# An antibody Fv against a DUF6129 protein

The starting design was an antibody Fv set against a DUF6129 domain-containing protein from Chromatiaceae.

Target: MIESIQIQQIAEIVRRAGLNDQTLSMLREHFSDLHFSYCLDDELGADEPFLADEDFNLYLVDGRAHCLKLTRDPECATGLLLAEVEAHA

Starting design: VH: QVQLVQSGAEVKKPGASVKVSCKASGYTSNLRTIHWVRQAPGQGLEWMGRIVTDINFIKYAPRLQDRVTMTRDTSTSTVYMELSSLRSEDTAVYYCARLNTKYSRSLDVWGQGTTVTVSS VL: DVVMTQSPLSLPVTLGQPASISCKSSQSLLDDRGNTYLNWFQQRPGQSPRRLIYKVSNRASGVPDRFSGSGSGTDFTLKISRVEAEDVGVYYCMQSLHTPSTFGQGTRLEIK

Here is the predicted structure of the unmutated complex.
């Protein structure tokens, strides 16, 4: 379960600090009950993000199965997938 | 420069399973994201699915999802594709391919292919 | 699934002459960030596919400039300005925006 305020706080942290290893480490420390995953957006296909930002997309994930599964239901989510998008020129 | 080296040809009977390996080798062994594509004799290409190896995030083609399983072994830089309940129409060359050019959503490094023949 | 339709399926061409292959998709390949994910591959006899073009018009490294891609939305074209003997093979378009990724049926190019 992830609360809407947590999603907003995480998105703001990533927006300010950028999507990188240091930011992911900080998120894992501050939100220790959540799992954080990273990929490039081009590895995902047409799945609609839960939240879209200029430099990243945010997806809710249900990590209770053997492999990662996307969800749009915050109550079913166990973590977040942060996908890097191509920077705007 | 990366190369994708696949396991050798297989002959199977209907109802059996086949497991094809794909190993990254050469200058760097980073797998990143591996796609599987097959080609029946004299026919076109069919995408089977992909695995984002760092996070074990898998998407299967809906037509195959009940019979295909993709796994990884990051310690050996290898991915596996297993297709179960084989039928004669599964006779094909099976390719693994890697996305290499960032932001392209394209397949630029291909394995040599693995011929799987299903016959009674 | 997004259907990719190529024409012609067979393309005999005289050496040194231009060739053109059409690819049409059943859905737009444009994403909401302005990128269009249409790829072209060449498969020479007995070989694995080789990427020629990505994102409609970008030539892959090592691909001769006689190959060019164009198009938008649902209509795309691969052109070879002067066909050479080494161009014999089957050409496939592929969309990589929608899951599953899907390929056209292939166009067999032959020298007549």
């Amino acid at each position: 379960m992830i609360e809407s305020i947590q999603i907003q706080q995480i998105a703001e942290i990533v927006r300010r600090a950028g999507l990188n290893d240091q930011t992911l480490s900080m998120l894992r420390e501050h939100f220790s009950d959540l799992h954080f995953s990273y990929c490039l957006d081009d590895e995902l296909g047409a799945d609609e993000p839960f939240l879209a930002d200029e430099d990243f997309n945010l997806y809710l994930v249900d990590g209770r199965a053997h492999c990662l599964k996307l969800t749009r239901d915050p109550e079913c989510a166990t973590g977040l997938l942060l996908a890097e998008v191509e920077a705007h020129a | 420069q990366v190369q994708l080296v696949q396991s050798g040809a297989e002959v199977k009977k209907p109802g059996a399973s086949v497991k094809v390996s794909c190993k990254a080798s050469g200058y760097t062994s980073n797998l990143r994201t591996i796609h599987w594509v097959r080609q029946a004799p004299g026919q076109g290409l069919e995408w089977m699915g992909r695995i984002v190896t760092d996070i074990n995030f898998i998407k299967y083609a809906p037509r195959l999802q009940d019979r295909v399983t993709m796994t990884r072994d990051t310690s050996t830089s290898t991915v596996y594709m297993e297709l179960s309940s084989l039928r004669s129409e599964d006779t094909a060359v099976y390719y693994c391919a890697r996305l290499n050019t960032k932001y392209s959503r394209s397949l630029d490094v291909w394995g040599q292919g693995t011929t799987v023949t299903v016959s009674s | 699934d997004v259907v990719m339709t190529q024409s012609p399926l067979s393309l005999p061409v005289t050496l040194g002459q231009p060739a053109s292959i059409s690819c049409k998709s059943s859905q737009s390949l444009l994403d909401d960030r302005g990128n269009t994910y249409l790829n072209w591959f060449q498969q020479r006899p007995g070989q694995s596919p080789r990427r020629l073009i990505y994102k409609v018009s970008n030539r892959a490294s090592g691909v001769p400039d006689r190959f060019s891609g164009s198009g938008s939305g649902t209509d795309f074209t691969l052109k070879i300005s002067r066909v050479e003997a080494e161009d014999v093979g089957v050409y496939y378009c592929m969309q990589s925006l929608h899951t599953p990724s899907t390929f056209g049926q292939g166009t067999r190019l032959e020298i007549k």

All structures and binding changes were predicted computationally, and none was confirmed by measurement. Numbering runs sequentially along each chain, with binder residues marked heavy or light.

In CDR-H2, heavy Ile55 and Phe57 covered a hydrophobic patch around target Leu68. CDR-H3 met an acidic stretch, where heavy Arg105 paired with target Asp41 and the backbone of heavy Tyr103 hydrogen-bonded to target Asp42. Light Arg33 hydrogen-bonded to target Asn57 and the backbone of Asp53 and Glu54.

## Trial 1: heavy Arg32Tyr/Val52Lys/Arg105Tyr, light Arg33Lys

This set was predicted to fall far below the starting design. No reliable pose emerged. Losing the heavy Arg105 salt bridge or the light Arg33 hydrogen bonds may have hurt, but no single mutation could be blamed.

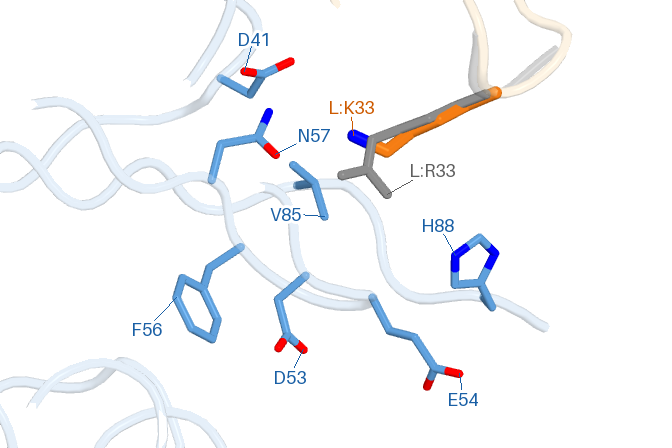
Light Arg33Lys overlaid on the earlier pose, old side chain gray and new orange, with target residues including Asp53, Glu54 and Asn57 in blue. These views use one predicted model apiece and draw its polar contacts as dashes; the discussion ignores those that don't recur across predictions.

## Trial 2: heavy Lys102Asn

Heavy Lys102Asn left predicted binding about level and was not kept. Lysine had rested against target Leu40, whereas asparagine only grazed target Glu86. Contacts elsewhere came and went, perhaps offsetting one another.

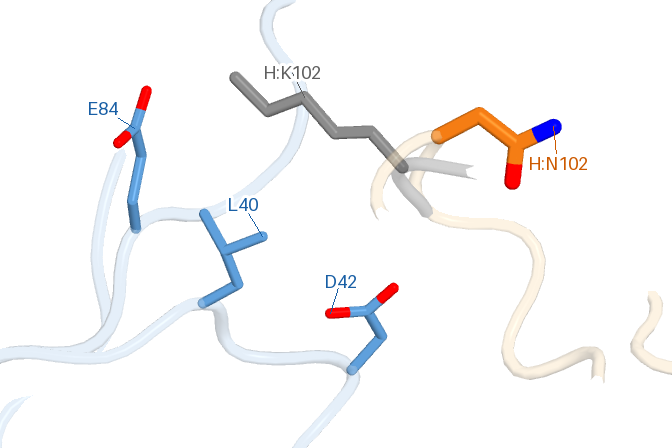
Heavy Lys102Asn with target Leu40, Asp42 and Glu84.

## Trial 3: heavy Thr33Glu/Val52Leu/Asn56Ser/Leu99Ile

With these mutations, modelled binding was far weaker than at the start. The binder could not be placed confidently. Heavy Thr33 and Val52 had both bordered target Glu43, so charge repulsion or crowding there was plausible.

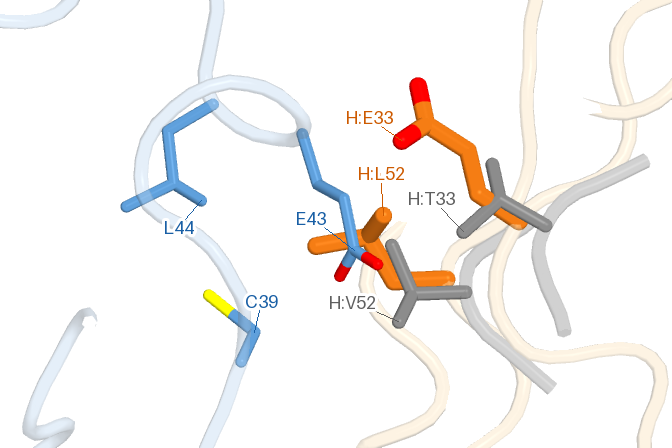
Heavy Val52Leu and Thr33Glu with target Cys39, Glu43 and Leu44.

## Trial 4: light His98Tyr

Light His98Tyr did not appreciably alter predicted binding, so the starting design stayed. Tyrosine lay against target Ala46, which histidine had only brushed, but heavy Phe57 lost target Leu81 and heavy Arg105 lost its hydrogen bond to target Gly45.

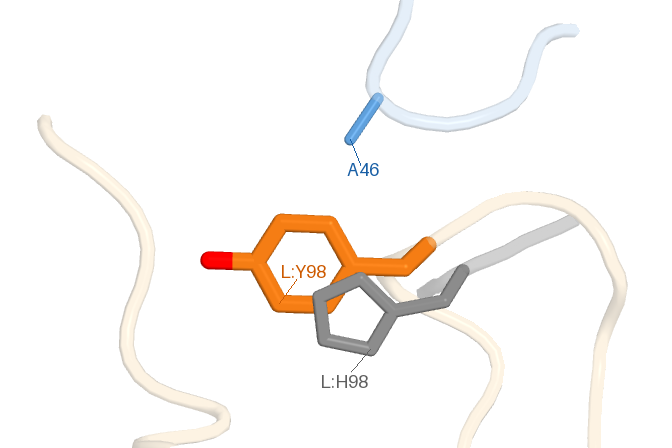
Light His98Tyr with target Ala46.

## Trial 5: heavy Asp54Tyr/Tyr103Gly

With this pair included, the binder was expected to outbind the start, and it became the best design so far. Heavy Asp54 had made no steady contact, whereas tyrosine packed against target Cys39 and Glu43 and hydrogen-bonded to the latter. Heavy Gly103 gave up the old side chain's contacts with target Glu84, Val85 and Glu86 but kept the backbone bond to Asp42. Removing an acid near an acidic surface may have helped, as may a more flexible CDR-H3.

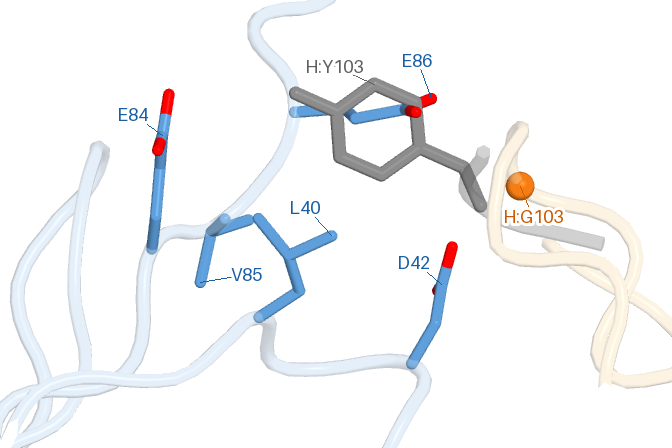
Heavy Tyr103Gly with target Asp42, Glu84, Val85 and Glu86.

## Trial 6: heavy Thr101Val/Lys102Phe/Arg105Ile, light Arg33Glu

In predicted binding, this set stood far behind the best design so far. It gave no dependable pose. Isoleucine could not replace the salt bridges from heavy Arg105 to target Asp41 and Asp42, and the overall loss of positive charge probably suited this surface poorly.

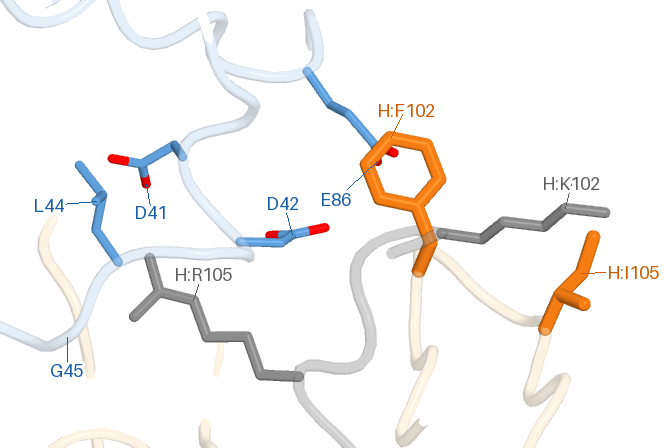
Heavy Arg105Ile and Lys102Phe overlaid on the earlier pose, with target Asp41, Asp42 and Glu86.

## Trial 7: heavy Thr33Pro

Heavy Thr33Pro sent computed binding sharply down and was dropped. Proline still touched target Glu43 but lost threonine's hydrogen bond to it. Having neither a hydroxyl nor a backbone NH, proline offered the carboxylate no donor, a likely reason for the decline.

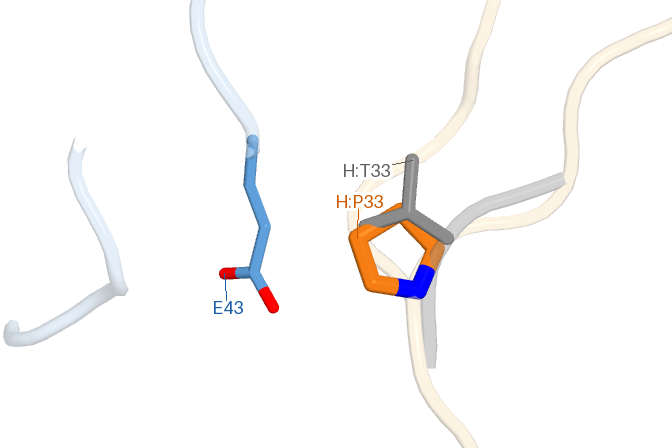
Heavy Thr33Pro with target Glu43.

## Trial 8: light Leu97Ser

With light Leu97Ser in place, the binder was predicted to outbind the best design so far, and serine was carried forward. The backbone hydrogen bond to target Ala46 gave way to a glancing contact. Meanwhile, heavy Arg50 gained a bond to the backbone of target Leu44, and heavy Arg105 settled against target Gly45, suggesting an indirect benefit.

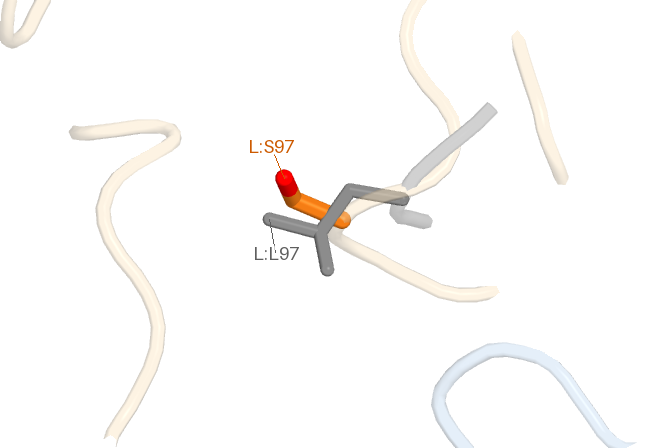
Light Leu97Ser, with no target residue near enough to draw.

## Trial 9: heavy Phe57Leu/Asn100Glu/Lys102Arg, light His98Tyr

These mutations boosted predicted binding, and all were carried forward. Heavy Leu57 kept target Leu68 and Leu70, exchanging Leu44 and Leu81 for Lys69. Neighbouring heavy Ile58 gained a backbone hydrogen bond with target Leu68, perhaps because the smaller leucine let the chains approach.

Heavy Arg102 reached target Leu40, Asp42 and Glu86, where lysine had only skimmed Asp42. Heavy position 100 still made no steady contact, and light position 98 stayed marginal. The trial could not apportion the gain.

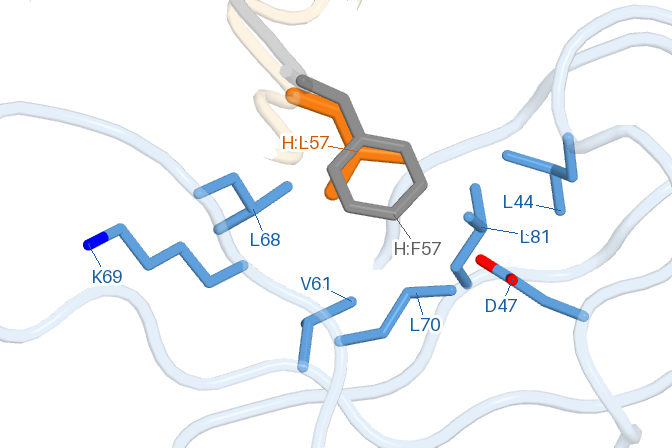
Heavy Phe57Leu with target Leu44, Leu68, Lys69, Leu70 and Leu81.

## Trial 10: heavy Arg102Lys

With lysine restored, the binder was expected to surpass the best design so far, and replaced it. Arginine's salt bridge to target Glu86, packing against Leu40 and backbone bond to Asp42 disappeared, and lysine only brushed target Asp42 and His88. These local losses did not explain the gain, though heavy Tyr54 added a hydrogen bond to the backbone of target Leu40. The previous set had apparently improved despite its arginine.

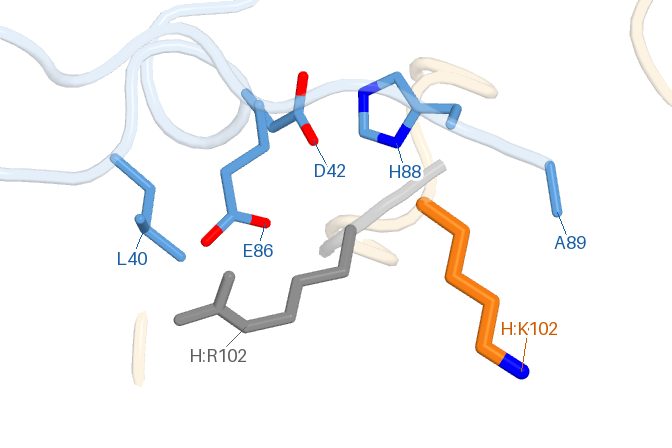
Heavy Arg102Lys with target Leu40, Asp42, Glu86 and His88.

## Trial 11: heavy Gly103Ala

Heavy Gly103Ala was predicted to trail the best design so far by a wide margin. The backbone bond to target Asp42 survived and nearby residues gained contacts, so the contacts offered little explanation. The loop may have preferred a backbone conformation most accessible to glycine.

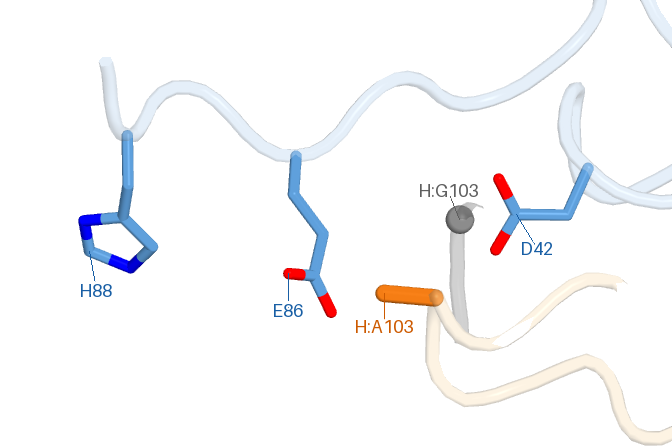
Heavy Gly103Ala with target Asp42, Glu86 and His88.

## Trial 12: heavy Ile55Pro, light Arg33Pro

This pair brought modelled binding far down and was discarded. Heavy Ile55 had covered target Cys39 and Leu81; proline met Ser37 and Leu68 instead. Adjacent heavy Tyr54 lost its hydrogen bonds, suggesting a distorted CDR-H2. Light Arg33 had by then only grazed target Ala52, and its replacement made no steady contact, but it too may have contributed.

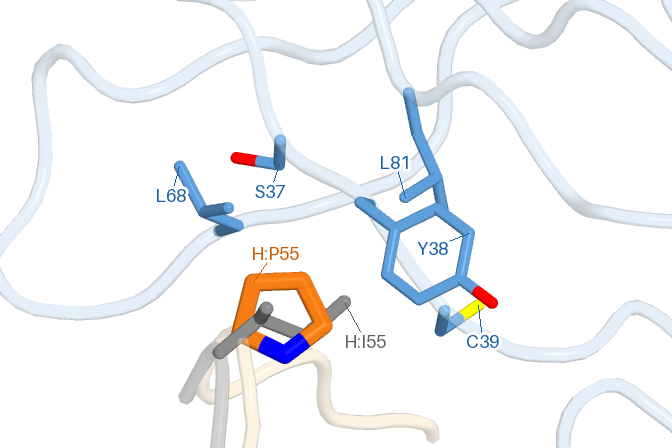
Heavy Ile55Pro with target Ser37, Cys39, Leu68 and Leu81.

## Trial 13: heavy Arg32Asn/Leu99Ile, light Arg33Gly/Ser97Gly

With these in place, predicted binding fell far short of the best design so far. Heavy position 99 shifted from target Glu43 to Asp42, while the other mutated sites made little contact before or after. Heavy Tyr54 lost its hold on target Leu40 and Glu43, a possible cause that could not be traced to one mutation.

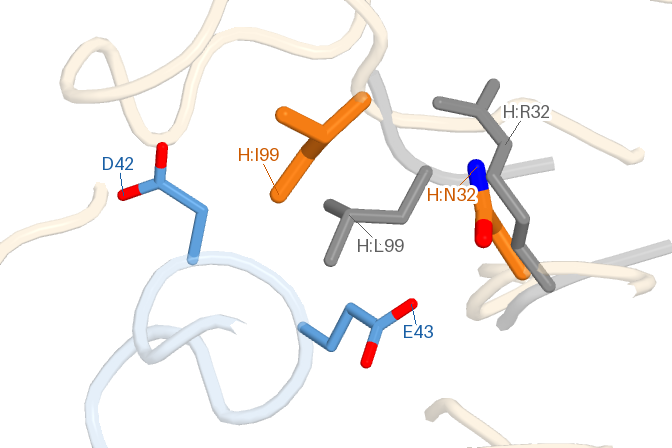
Heavy Leu99Ile and Arg32Asn with target Asp42 and Glu43.

## Trial 14: heavy Tyr54His, light Ser97Thr

This pair greatly reduced computed binding and was not kept. Histidine retained target Cys39 and bonded to the backbone of Tyr38, but lost tyrosine's hydrogen bonds to Leu40 and Glu43, perhaps for lack of reach. Light Thr97, like serine, scarcely met target Ala46, though an indirect effect remained possible.

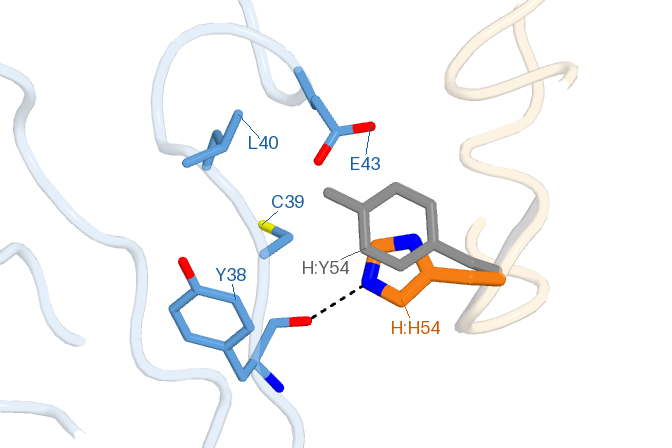
Heavy Tyr54His with target Tyr38, Cys39, Leu40 and Glu43.

## Trial 15: heavy Leu57Val/Ile58Val

With both valines included, the binder was expected to underperform the best design so far. Heavy Val57 lost target Lys69, which heavy Val58 picked up while keeping the backbone bond to target Leu68. Contacts changed little, but the shorter side chains may have filled the patch less well.

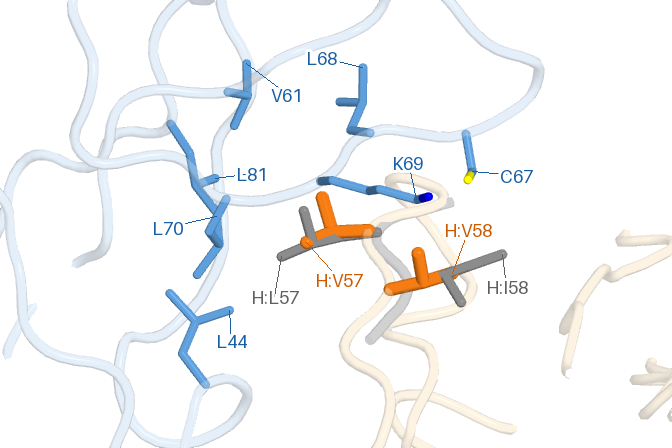
Heavy Leu57Val/Ile58Val with target Cys67, Leu68, Lys69 and Leu70.

## The resulting design

The best overall was the design from trial 10, predicted to bind far better than the start. It carried heavy Asp54Tyr/Phe57Leu/Asn100Glu/Tyr103Gly and light Leu97Ser/His98Tyr.

Final design: VH: QVQLVQSGAEVKKPGASVKVSCKASGYTSNLRTIHWVRQAPGQGLEWMGRIVTYINLIKYAPRLQDRVTMTRDTSTSTVYMELSSLRSEDTAVYYCARLETKGSRSLDVWGQGTTVTVSS VL: DVVMTQSPLSLPVTLGQPASISCKSSQSLLDDRGNTYLNWFQQRPGQSPRRLIYKVSNRASGVPDRFSGSGSGTDFTLKISRVEAEDVGVYYCMQSSYTPSTFGQGTRLEIK

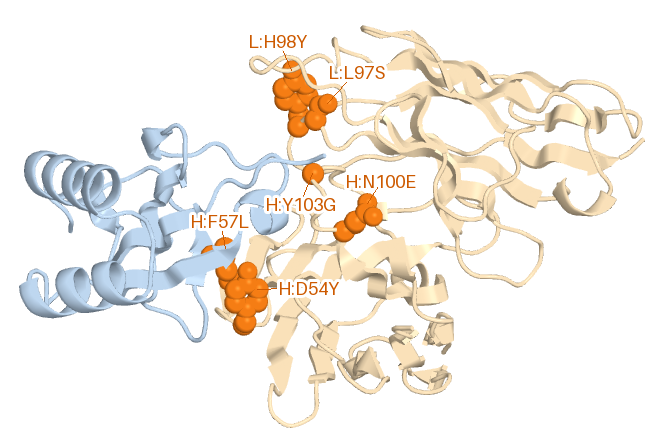
The whole final complex, target pale blue and binder pale orange, with side chains that differ from the start as orange spheres.

## What this target wants

The predictions favored an interface carried by the heavy chain. Hydrophobic heavy Ile55, Leu57 and Ile58 covered target Cys39, Leu81 and Cys67 through Leu70, while heavy Asn56 and Ile58 paired backbone to backbone with target Leu68.

Around target Glu43, they favored hydrogen-bond donors at heavy Thr33 and Tyr54, with nonpolar packing from heavy Val52 and Leu99. Basic heavy Arg50 and Lys59 paired with target Asp47, and heavy Arg105 held target Gly45 and Ala46.

Single mutations gave the clearest preferences: threonine over proline at heavy 33, lysine over arginine at heavy 102, glycine over alanine at heavy 103, and serine over leucine at light 97. Combined mutations argued, less directly, against disturbing heavy Tyr54, shortening heavy 57 and 58, or stripping positive charge from loops facing the target's acids. Added contacts alone were a poor guide to predicted binding.